# Mutating a nanobody against a cupin domain

The target was an (S)-ureidoglycine aminohydrolase cupin domain-containing protein.

Target sequence: MSQIGIEKGLSLQEAKRRGVFAWPTWECAASIFPWTYDADEECYLLEGRVEVTPEGGEPVSFGAGDYVRFPAGMSCTWRVIEPVRKHYVFR

Starting nanobody (the binder), numbered sequentially rather than by an antibody scheme: QVQLVESGGGLVQAGGSLRLSCAASGSISRLNSMGWYRQAPGKQRELVAVIYSDGLTIYADSVEGRSTISSDNAKNTVYLQLSSLKPEDTAVYYCNANYDYGGGPPDVEMYWGQGTQVTVSS

Co-folded model of the target and the binder:
Amino acid sequence: MSQIGIEKGLSLQEAKRRGVFAWPTWECAASIFPWTYDADEECYLLEGRVEVTPEGGEPVSFGAGDYVRFPAGMSCTWRVIEPVRKHYVFR
Amino acid sequence: QVQLVESGGGLVQAGGSLRLSCAASGSISRLNSMGWYRQAPGKQRELVAVIYSDGLTIYADSVEGRSTISSDNAKNTVYLQLSSLKPEDTAVYYCNANYDYGGGPPDVEMYWGQGTQVTVSS
């Protein structure tokens, strides 16, 4: 898969069952920055609102309560609209 | 390098209480979260509680209402108060901390303590 995957509104109970709270945490203030994924990433957002625009692609929006997968090799621009707090793992 | 040192474990009778402590030492960077996890024999490690930089807390369902996580930022220490202990709470309890060194997710370092045994007798 070469696209961003989003499971919208993943319940806290399901996030706990998946073990996401044992993953590292990352926090980010409102900002815009480029990013390139060297590995697949899975994450669960506790807080925030974000648009991620893949190079050559359309913006993808997600936020608090969403479980998101990013494909290795993707270059993109992150736009953090509301400050992010997430648990994440690289695969 | 950060080190985490847990204390406060031990043997306690069912219905009792314990207070676990976890002190962080070493290089200082922005702390994103600290938490407590446990692993019982033959089971996977599971969340007990986590506290974030702004004081938000999340608890496992199994301990909600019987536990309180708190932090003392002046001492770089996180505490877990457990009450109404049950034999099923028997496990090794691990402290965890996430420090952000500023380079995005790859520069977040997750540290684990060596664990402290909690044994709840019936």

All structures and outcomes here were predicted by computer, and none was tested experimentally.

## Step 1: D54→F and N98→K

Mutating D54→F in CDR2 and N98→K in CDR3 greatly reduced predicted binding. Binder D54 had formed a salt bridge with target R85, despite lying near target E47, while binder N98 had rested on target P24 and hydrogen-bonded to the T25 backbone. Phenylalanine cannot form that bridge, and lysine is longer and charged, so either could have been responsible. The variant could not be placed reliably, and the starting design remained the incumbent, the best so far.

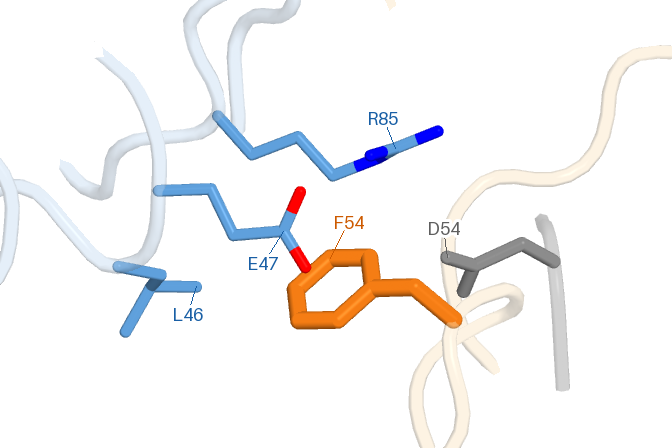
Binder D54→F beside target L46, E47 and R85, with the old side chain gray, the new one orange and target residues blue. These views use one predicted model apiece and draw its polar contacts as dashes; the text follows the consensus of the predictions, so the two can differ.

## Step 2: N32→Q and Y52→S

With N32→Q in CDR1 and Y52→S in CDR2, the modelled interface deteriorated sharply. Binder N32 had touched target T25 and E27 and hydrogen-bonded to the T25 backbone. Binder Y52 had lain against target T25, L46, R85 and H87, hydrogen-bonding to the last. Serine keeps a hydroxyl but lacks the ring's reach, and glutamine pushes the amide farther out. No dependable pose emerged to distinguish these explanations.

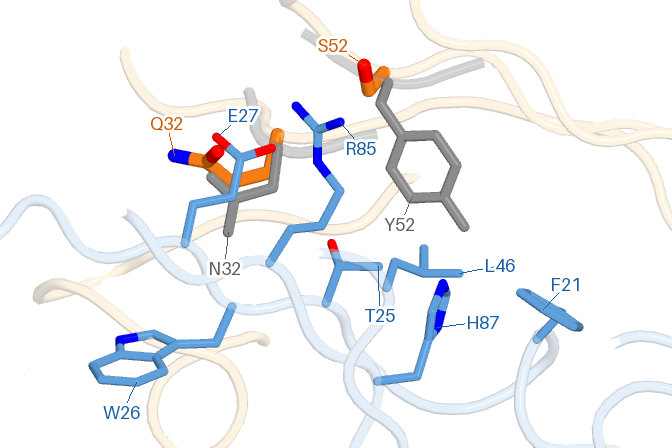
Binder Y52→S and N32→Q, overlaid on the earlier pose, near target T25, E27, L46, R85 and H87.

## Step 3: D54→N, D100→Y and V108→I

The predicted effect of D54→N, together with D100→Y and V108→I in CDR3, was strongly negative. Asparagine removed the charge with which binder D54 had paired with target R85. Binder D100 had only grazed target W26 and E27, and binder V108 had leaned on W26. Lost charge or added bulk may have mattered, but the binder's placement was too uncertain to tell.

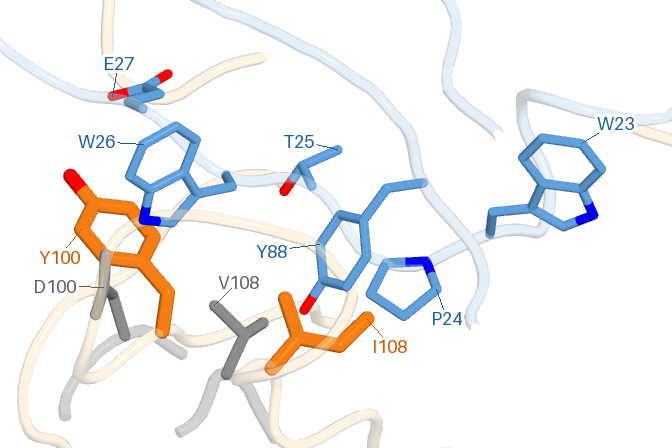
Binder V108→I and D100→Y, overlaid on the earlier pose, near target P24, T25, W26, E27 and Y88.

## Step 4: Y52→L, G104→M and V108→Q

Predicted binding was much reduced by Y52→L combined with the CDR3 mutations G104→M and V108→Q. Leucine could not supply binder Y52's hydrogen bond to target H87. Glutamine put a polar group where binder V108 had met the target W26 ring, and methionine added bulk where binder G104 had skimmed it. With no trustworthy pose, the cause stayed open, and the starting design was retained.

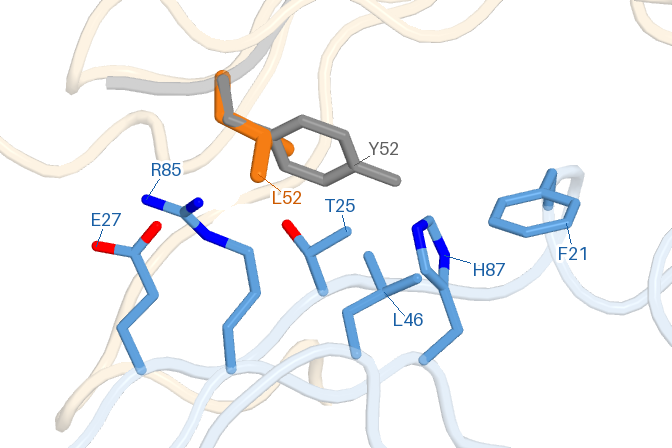
Binder Y52→L, overlaid on the earlier pose, near target T25, L46, R85 and H87.

## Step 5: D100→N and Y101→V

The CDR3 mutations D100→N and Y101→V improved the modelled interface, and both entered the incumbent. Where aspartate had made only glancing contact, binder N100 hydrogen-bonded to the backbone of target E27. The neutral amide can donate a hydrogen bond and may also have eased repulsion from that glutamate. Binder V108 gained packing on target Y88. Binder position 101 had no lasting contact before or after, although an indirect contribution could not be excluded.

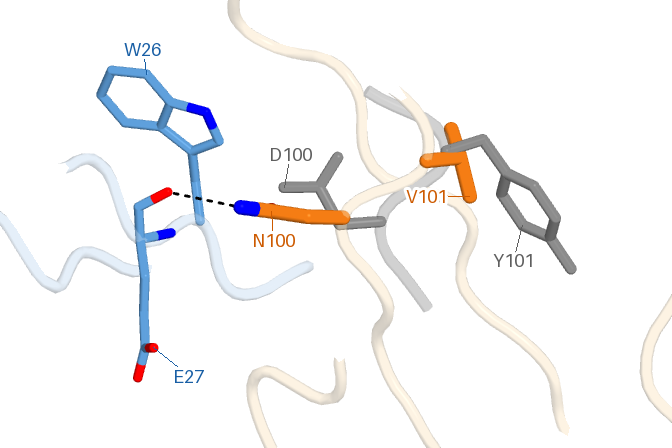
Binder D100→N and Y101→V with target W26 and E27.

## Step 6: P106→D

On its own, P106→D in CDR3 improved predicted binding and was carried forward. Binder D106 kept proline's packing on target W35, Y88 and F90 and added a backbone hydrogen bond to Y88. Elsewhere, binder G104 gained a backbone hydrogen bond to target W26, binder P105 reached target W78, and binder L56 met target L46. Replacing proline frees a backbone NH and relaxes the chain, which perhaps let the loop settle well enough to offset an acid near target E41.

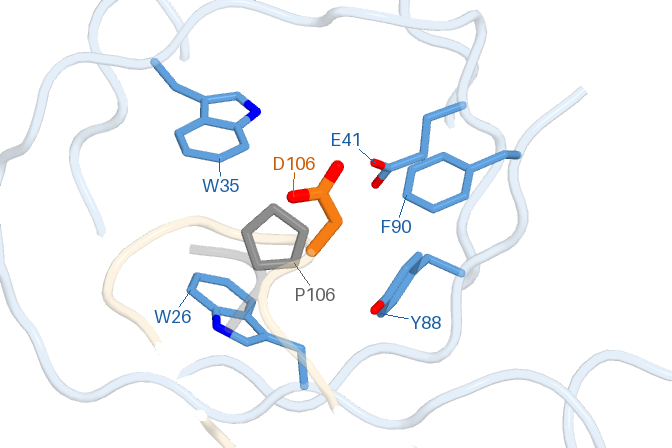
Binder P106→D among target W26, W35, E41, Y88 and F90.

## Step 7: V108→L

V108→L had a large negative predicted effect. Binder V108 had by now nestled against target P24, T25, W26 and Y88, whereas leucine kept only P24 and Y88. Binder S33 also stopped packing on target T25. Since both side chains are hydrophobic, the site apparently selected for valine's compact shape, in keeping with the earlier setbacks that included isoleucine or glutamine here.

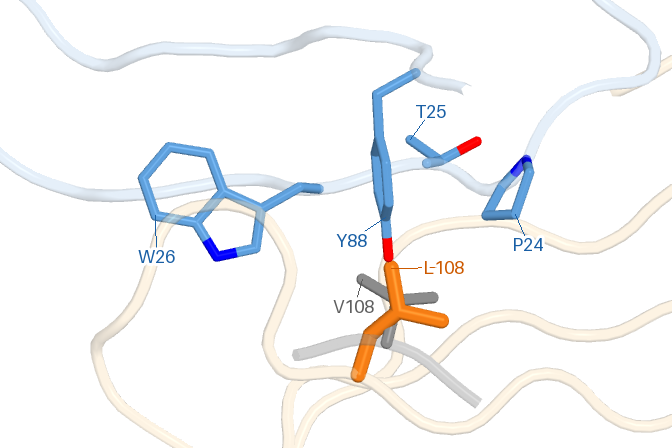
Binder V108→L beside target P24, T25, W26 and Y88.

## Step 8: G104→L

After G104→L, predicted binding was essentially unchanged, so the incumbent kept glycine. Binder L104 preserved the backbone hydrogen bond to target W26 and added packing on target W35. However, neighbouring binder P105 lost its contact with target W78 and its backbone hydrogen bond to K86, and binder L56 left target L46. The gains and losses seemed to cancel.

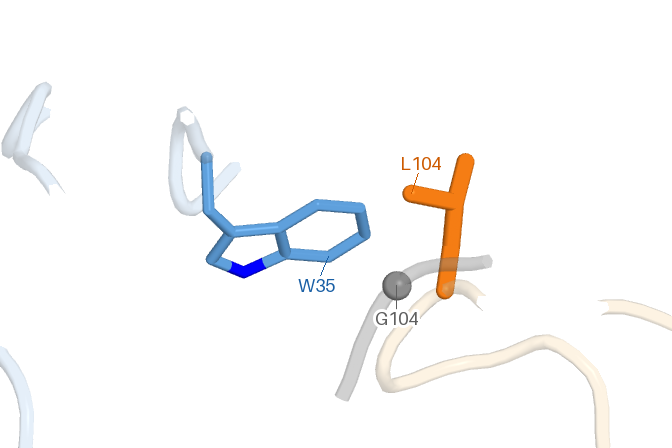
Binder G104→L beside target W35.

## Step 9: L31→F, Y99→I and G103→L

Together, L31→F in CDR1 and Y99→I and G103→L in CDR3 had a positive predicted effect, giving a new incumbent. The contacts did not explain why. Binder positions 31 and 99 made no persistent contact in either form, and binder L103 merely brushed target W26 and F33, as glycine had. A change in loop shape was possible, but no single mutation could be credited.

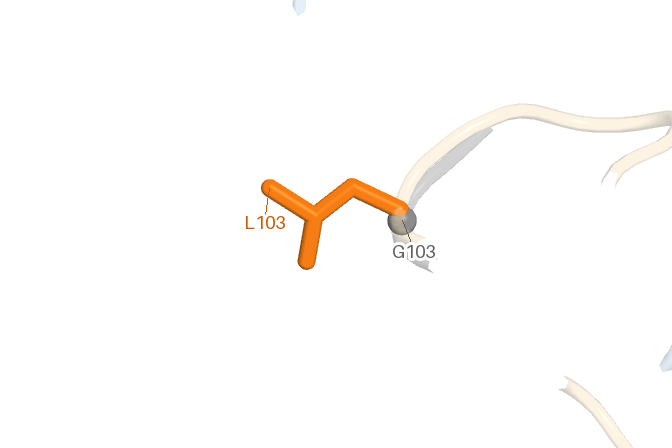
Binder G103→L, with no target residue close enough to be drawn.

## Step 10: Y52→W, S53→G and L103→M

The modelled interface deteriorated with Y52→W, S53→G and L103→M. Binder W52 extended its packing to target W26 and K86 but lacked tyrosine's hydrogen bond to H87. In the same CDR2 loop, glycine removed binder S53's hydrogen bond to target E27, while binder M103 stayed peripheral. Binder V108 also slipped off target P24 and T25. Wider aromatic coverage apparently did not repay these losses, and the variant was dropped.

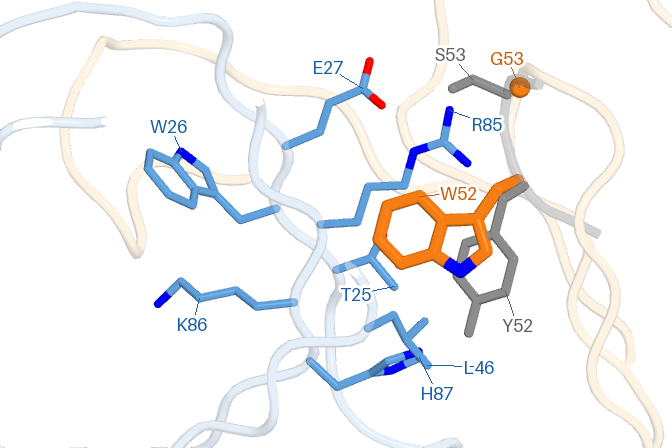
Binder Y52→W and S53→G near target T25, W26, E27, L46, R85, K86 and H87.

## Step 11: L103→P, G104→Y and P105→F

Three adjacent CDR3 mutations, L103→P, G104→Y and P105→F, reduced predicted binding. Binder P103 hardly engaged the target, but binder Y104 gained packing on target F33 and W35, and binder F105 added target Y37, K86 and F90 to proline's contacts. The backbone hydrogen bond at binder position 105 switched from target K86 to Y88, while binder D106 lost its own to Y88. The larger rings may have displaced the loop from a better fit.

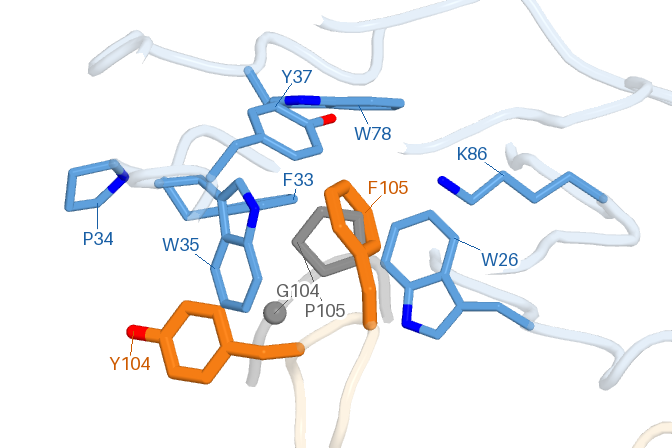
Binder P105→F and G104→Y among target W26, F33, W35, Y37, W78 and K86.

## Step 12: L103→P

L103→P alone left predicted binding about the same, and leucine stayed. Binder L103 had been in marginal contact with target W26 and F33, and proline just brushed F33. This tolerance suggested that the deterioration in step 11 had come from the aromatic mutations, or from combining them with proline.

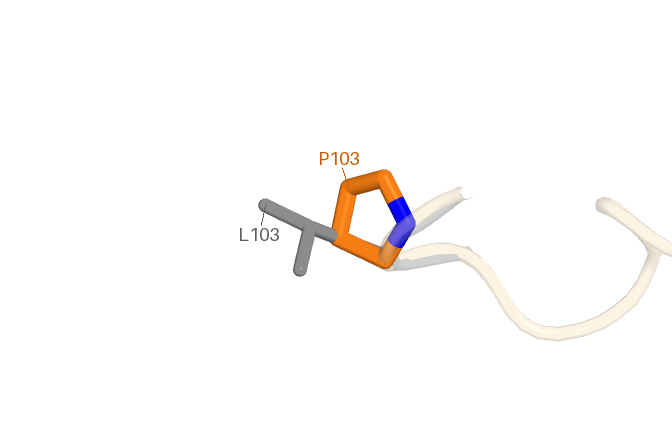
Binder L103→P, with no target residue near enough to be shown.

## Step 13: N100→Q, L103→P and D106→G

Combining N100→Q, L103→P and D106→G had a negative predicted effect. Binder Q100 kept the hydrogen bond to the target E27 backbone, and P103 remained peripheral. Binder G106, however, gave up aspartate's packing on target W35, E41, Y88 and F90 and its backbone hydrogen bond to Y88. Binder N98 and P105 lost hydrogen bonds too. Glycine was the likeliest cause, suggesting that position 106 needed a side chain as well as a free backbone NH.

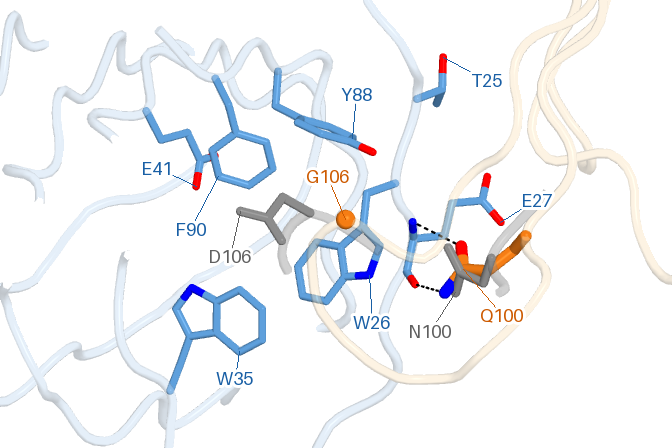
Binder D106→G and N100→Q with target T25, W26, E27, W35, E41, Y88 and F90.

## Step 14: I58→D

The single CDR2 mutation I58→D sharply reduced predicted binding. Binder I58 had rested against target F21, but aspartate found no stable partner. Binder L56 also lost target L46, and binder N98 came off target P24. A charged group is costly to bury against a phenyl ring, so this position probably needed a hydrophobic side chain.

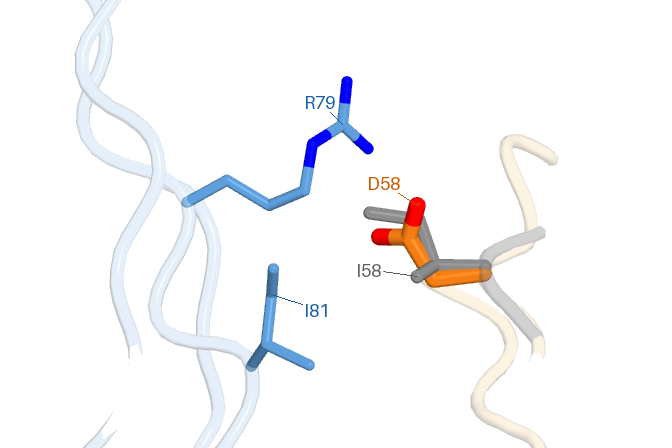
Binder I58→D, with the old binder overlaid on the new pose, near target R79 and I81.

## Step 15: S33→V and D107→Y

S33→V in CDR1 and D107→Y in CDR3 caused a severe deterioration of the modelled interface. Binder V33 still touched target T25 but had no hydroxyl to repeat serine's hydrogen bond. Binder Y107 packed against target W35, which aspartate had only skirted. Meanwhile, binder Y52 lost packing on target T25 and H87, and binder P105 left target W78. Either mutation could have unsettled these neighbours.

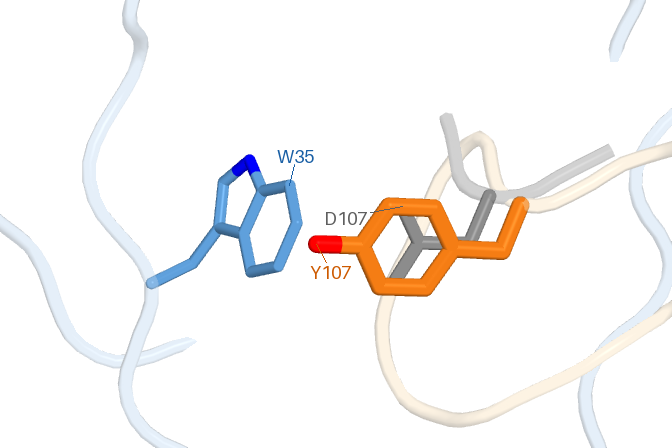
Binder D107→Y beside target W35.

## Step 16: S33→A and N100→Q

Predicted binding was reduced with S33→A and N100→Q. Binder A33 lost the hydrogen bond to target T25 and nearly all contact with it. Binder Q100 retained its bond to the target E27 backbone and added packing on W26, while binder P105 lost target W78. Removal of the serine hydroxyl was a plausible cause, as in step 15, although glutamine had also featured in an earlier setback and was never tested alone.

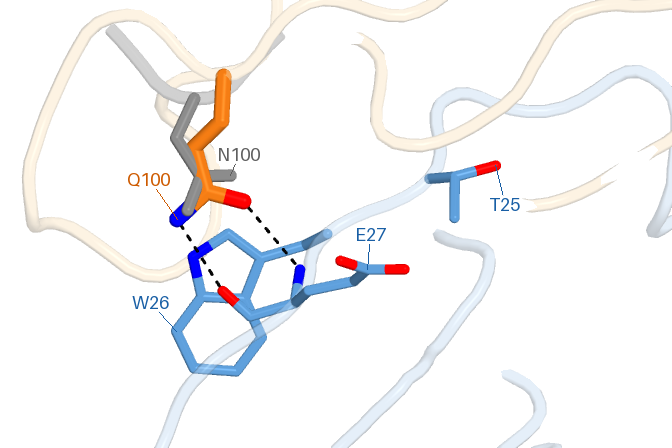
Binder N100→Q near target T25, W26 and E27.

## Step 17: P105→H and V108→I

For P105→H with V108→I, the predicted effect was heavily negative. Binder H105 still lay among target W26, F33, W35 and W78 but lost the backbone hydrogen bond to K86. Binder I108 kept only target W26, surrendering P24, T25 and both packing and a backbone hydrogen bond with Y88. Binder R30 also lost its salt bridge to target E27. This echoed the poor fit of leucine at 108, though histidine may have contributed.

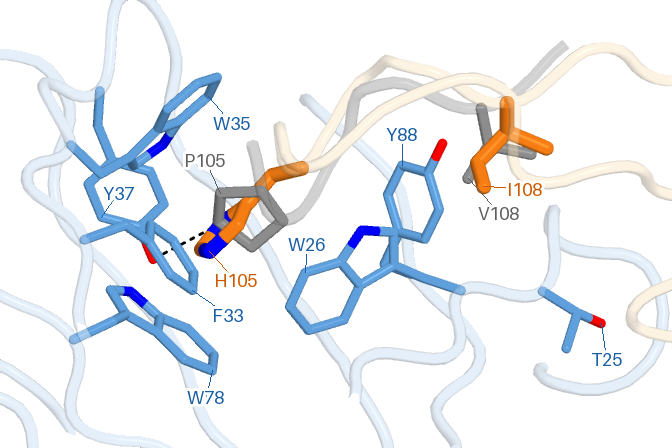
Binder P105→H and V108→I among target T25, W26, F33, W35, W78 and Y88.

## Step 18: N98→V

N98→V made little difference to predicted binding and was not adopted. Binder V98 stayed against target T25 but lost asparagine's hydrogen bond to its backbone and contact with P24. Binder V108 left target P24 and T25, while framework residue L47 gained target A22. The hydrogen bond at position 98 therefore appeared dispensable, at least with a compact replacement.

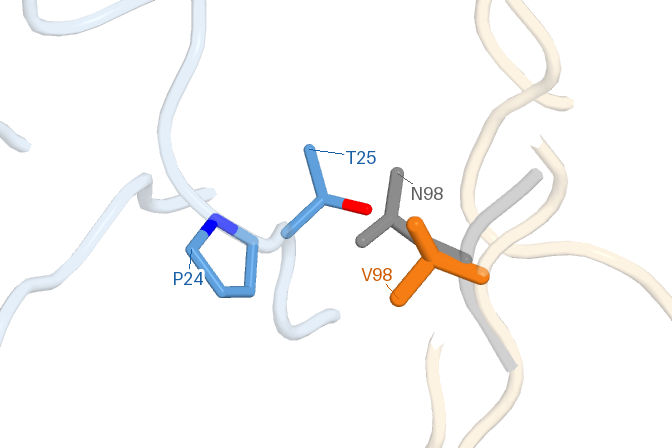
Binder N98→V beside target P24 and T25.

## Step 19: Y52→P and I58→Y

With Y52→P and I58→Y, predicted binding was drastically reduced. Proline removed binder Y52's aromatic packing and hydrogen bond to target H87, and may have distorted CDR2. Tyrosine added bulk where binder I58 had met target F21. No credible pose was found, so their effects could not be separated.

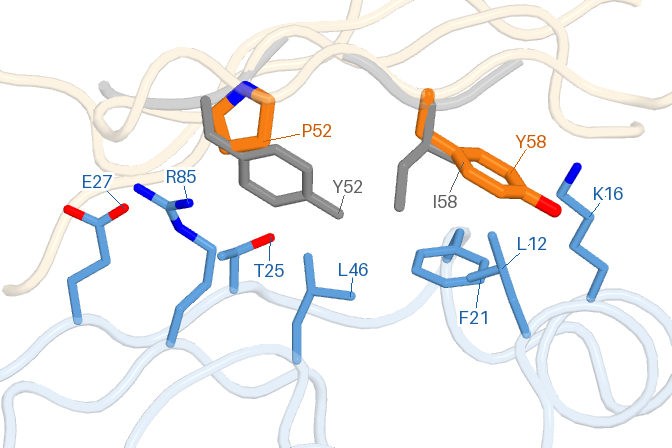
Binder Y52→P and I58→Y, overlaid on the earlier pose, near target K16, F21, T25, L46 and R85.

## What this target wants from a binder

The best design was the incumbent from step 9, carrying L31→F, Y99→I, D100→N, Y101→V, G103→L and P106→D. Its modelled interface was confidently placed and greatly improved over the start.

Final sequence: QVQLVESGGGLVQAGGSLRLSCAASGSISRFNSMGWYRQAPGKQRELVAVIYSDGLTIYADSVEGRSTISSDNAKNTVYLQLSSLKPEDTAVYYCNANINVGLGPDDVEMYWGQGTQVTVSS

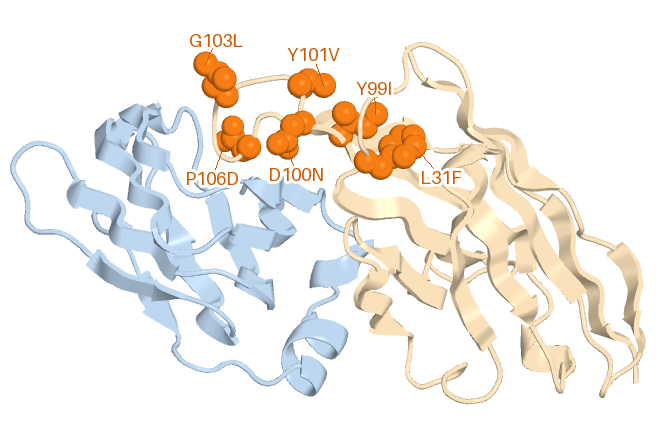
The whole final complex, with the target pale blue, the binder pale orange and side chains that differ from the start as orange spheres.

The predictions favored a closely fitted CDR3 against the target's aromatic surface of W26, F33, W35, W78, Y88 and F90. Single mutations supported aspartate over proline at binder 106 and compact valine at 108. They also supported hydrophobic I58 against target F21, which framework Y37 and L47 contacted as well.

Combined mutations suggested, less firmly, keeping binder P105 among the aromatics and Y52 for its ring and hydrogen bond to target H87. They likewise favored binder S33's hydroxyl at target T25, S53 and N100 as hydrogen-bond partners for target E27, and acidic D54 opposite target R85. Binder salt bridges from R30 to target E27 and from D61 to target K16 were present but never mutated.

Binder positions 98, 103 and 104 each tolerated a single mutation without benefit. The predictions argued against enlarging binder 108, putting an acid at 58, stripping the side chain from 106, or adding aromatic bulk at the expense of existing hydrogen bonds.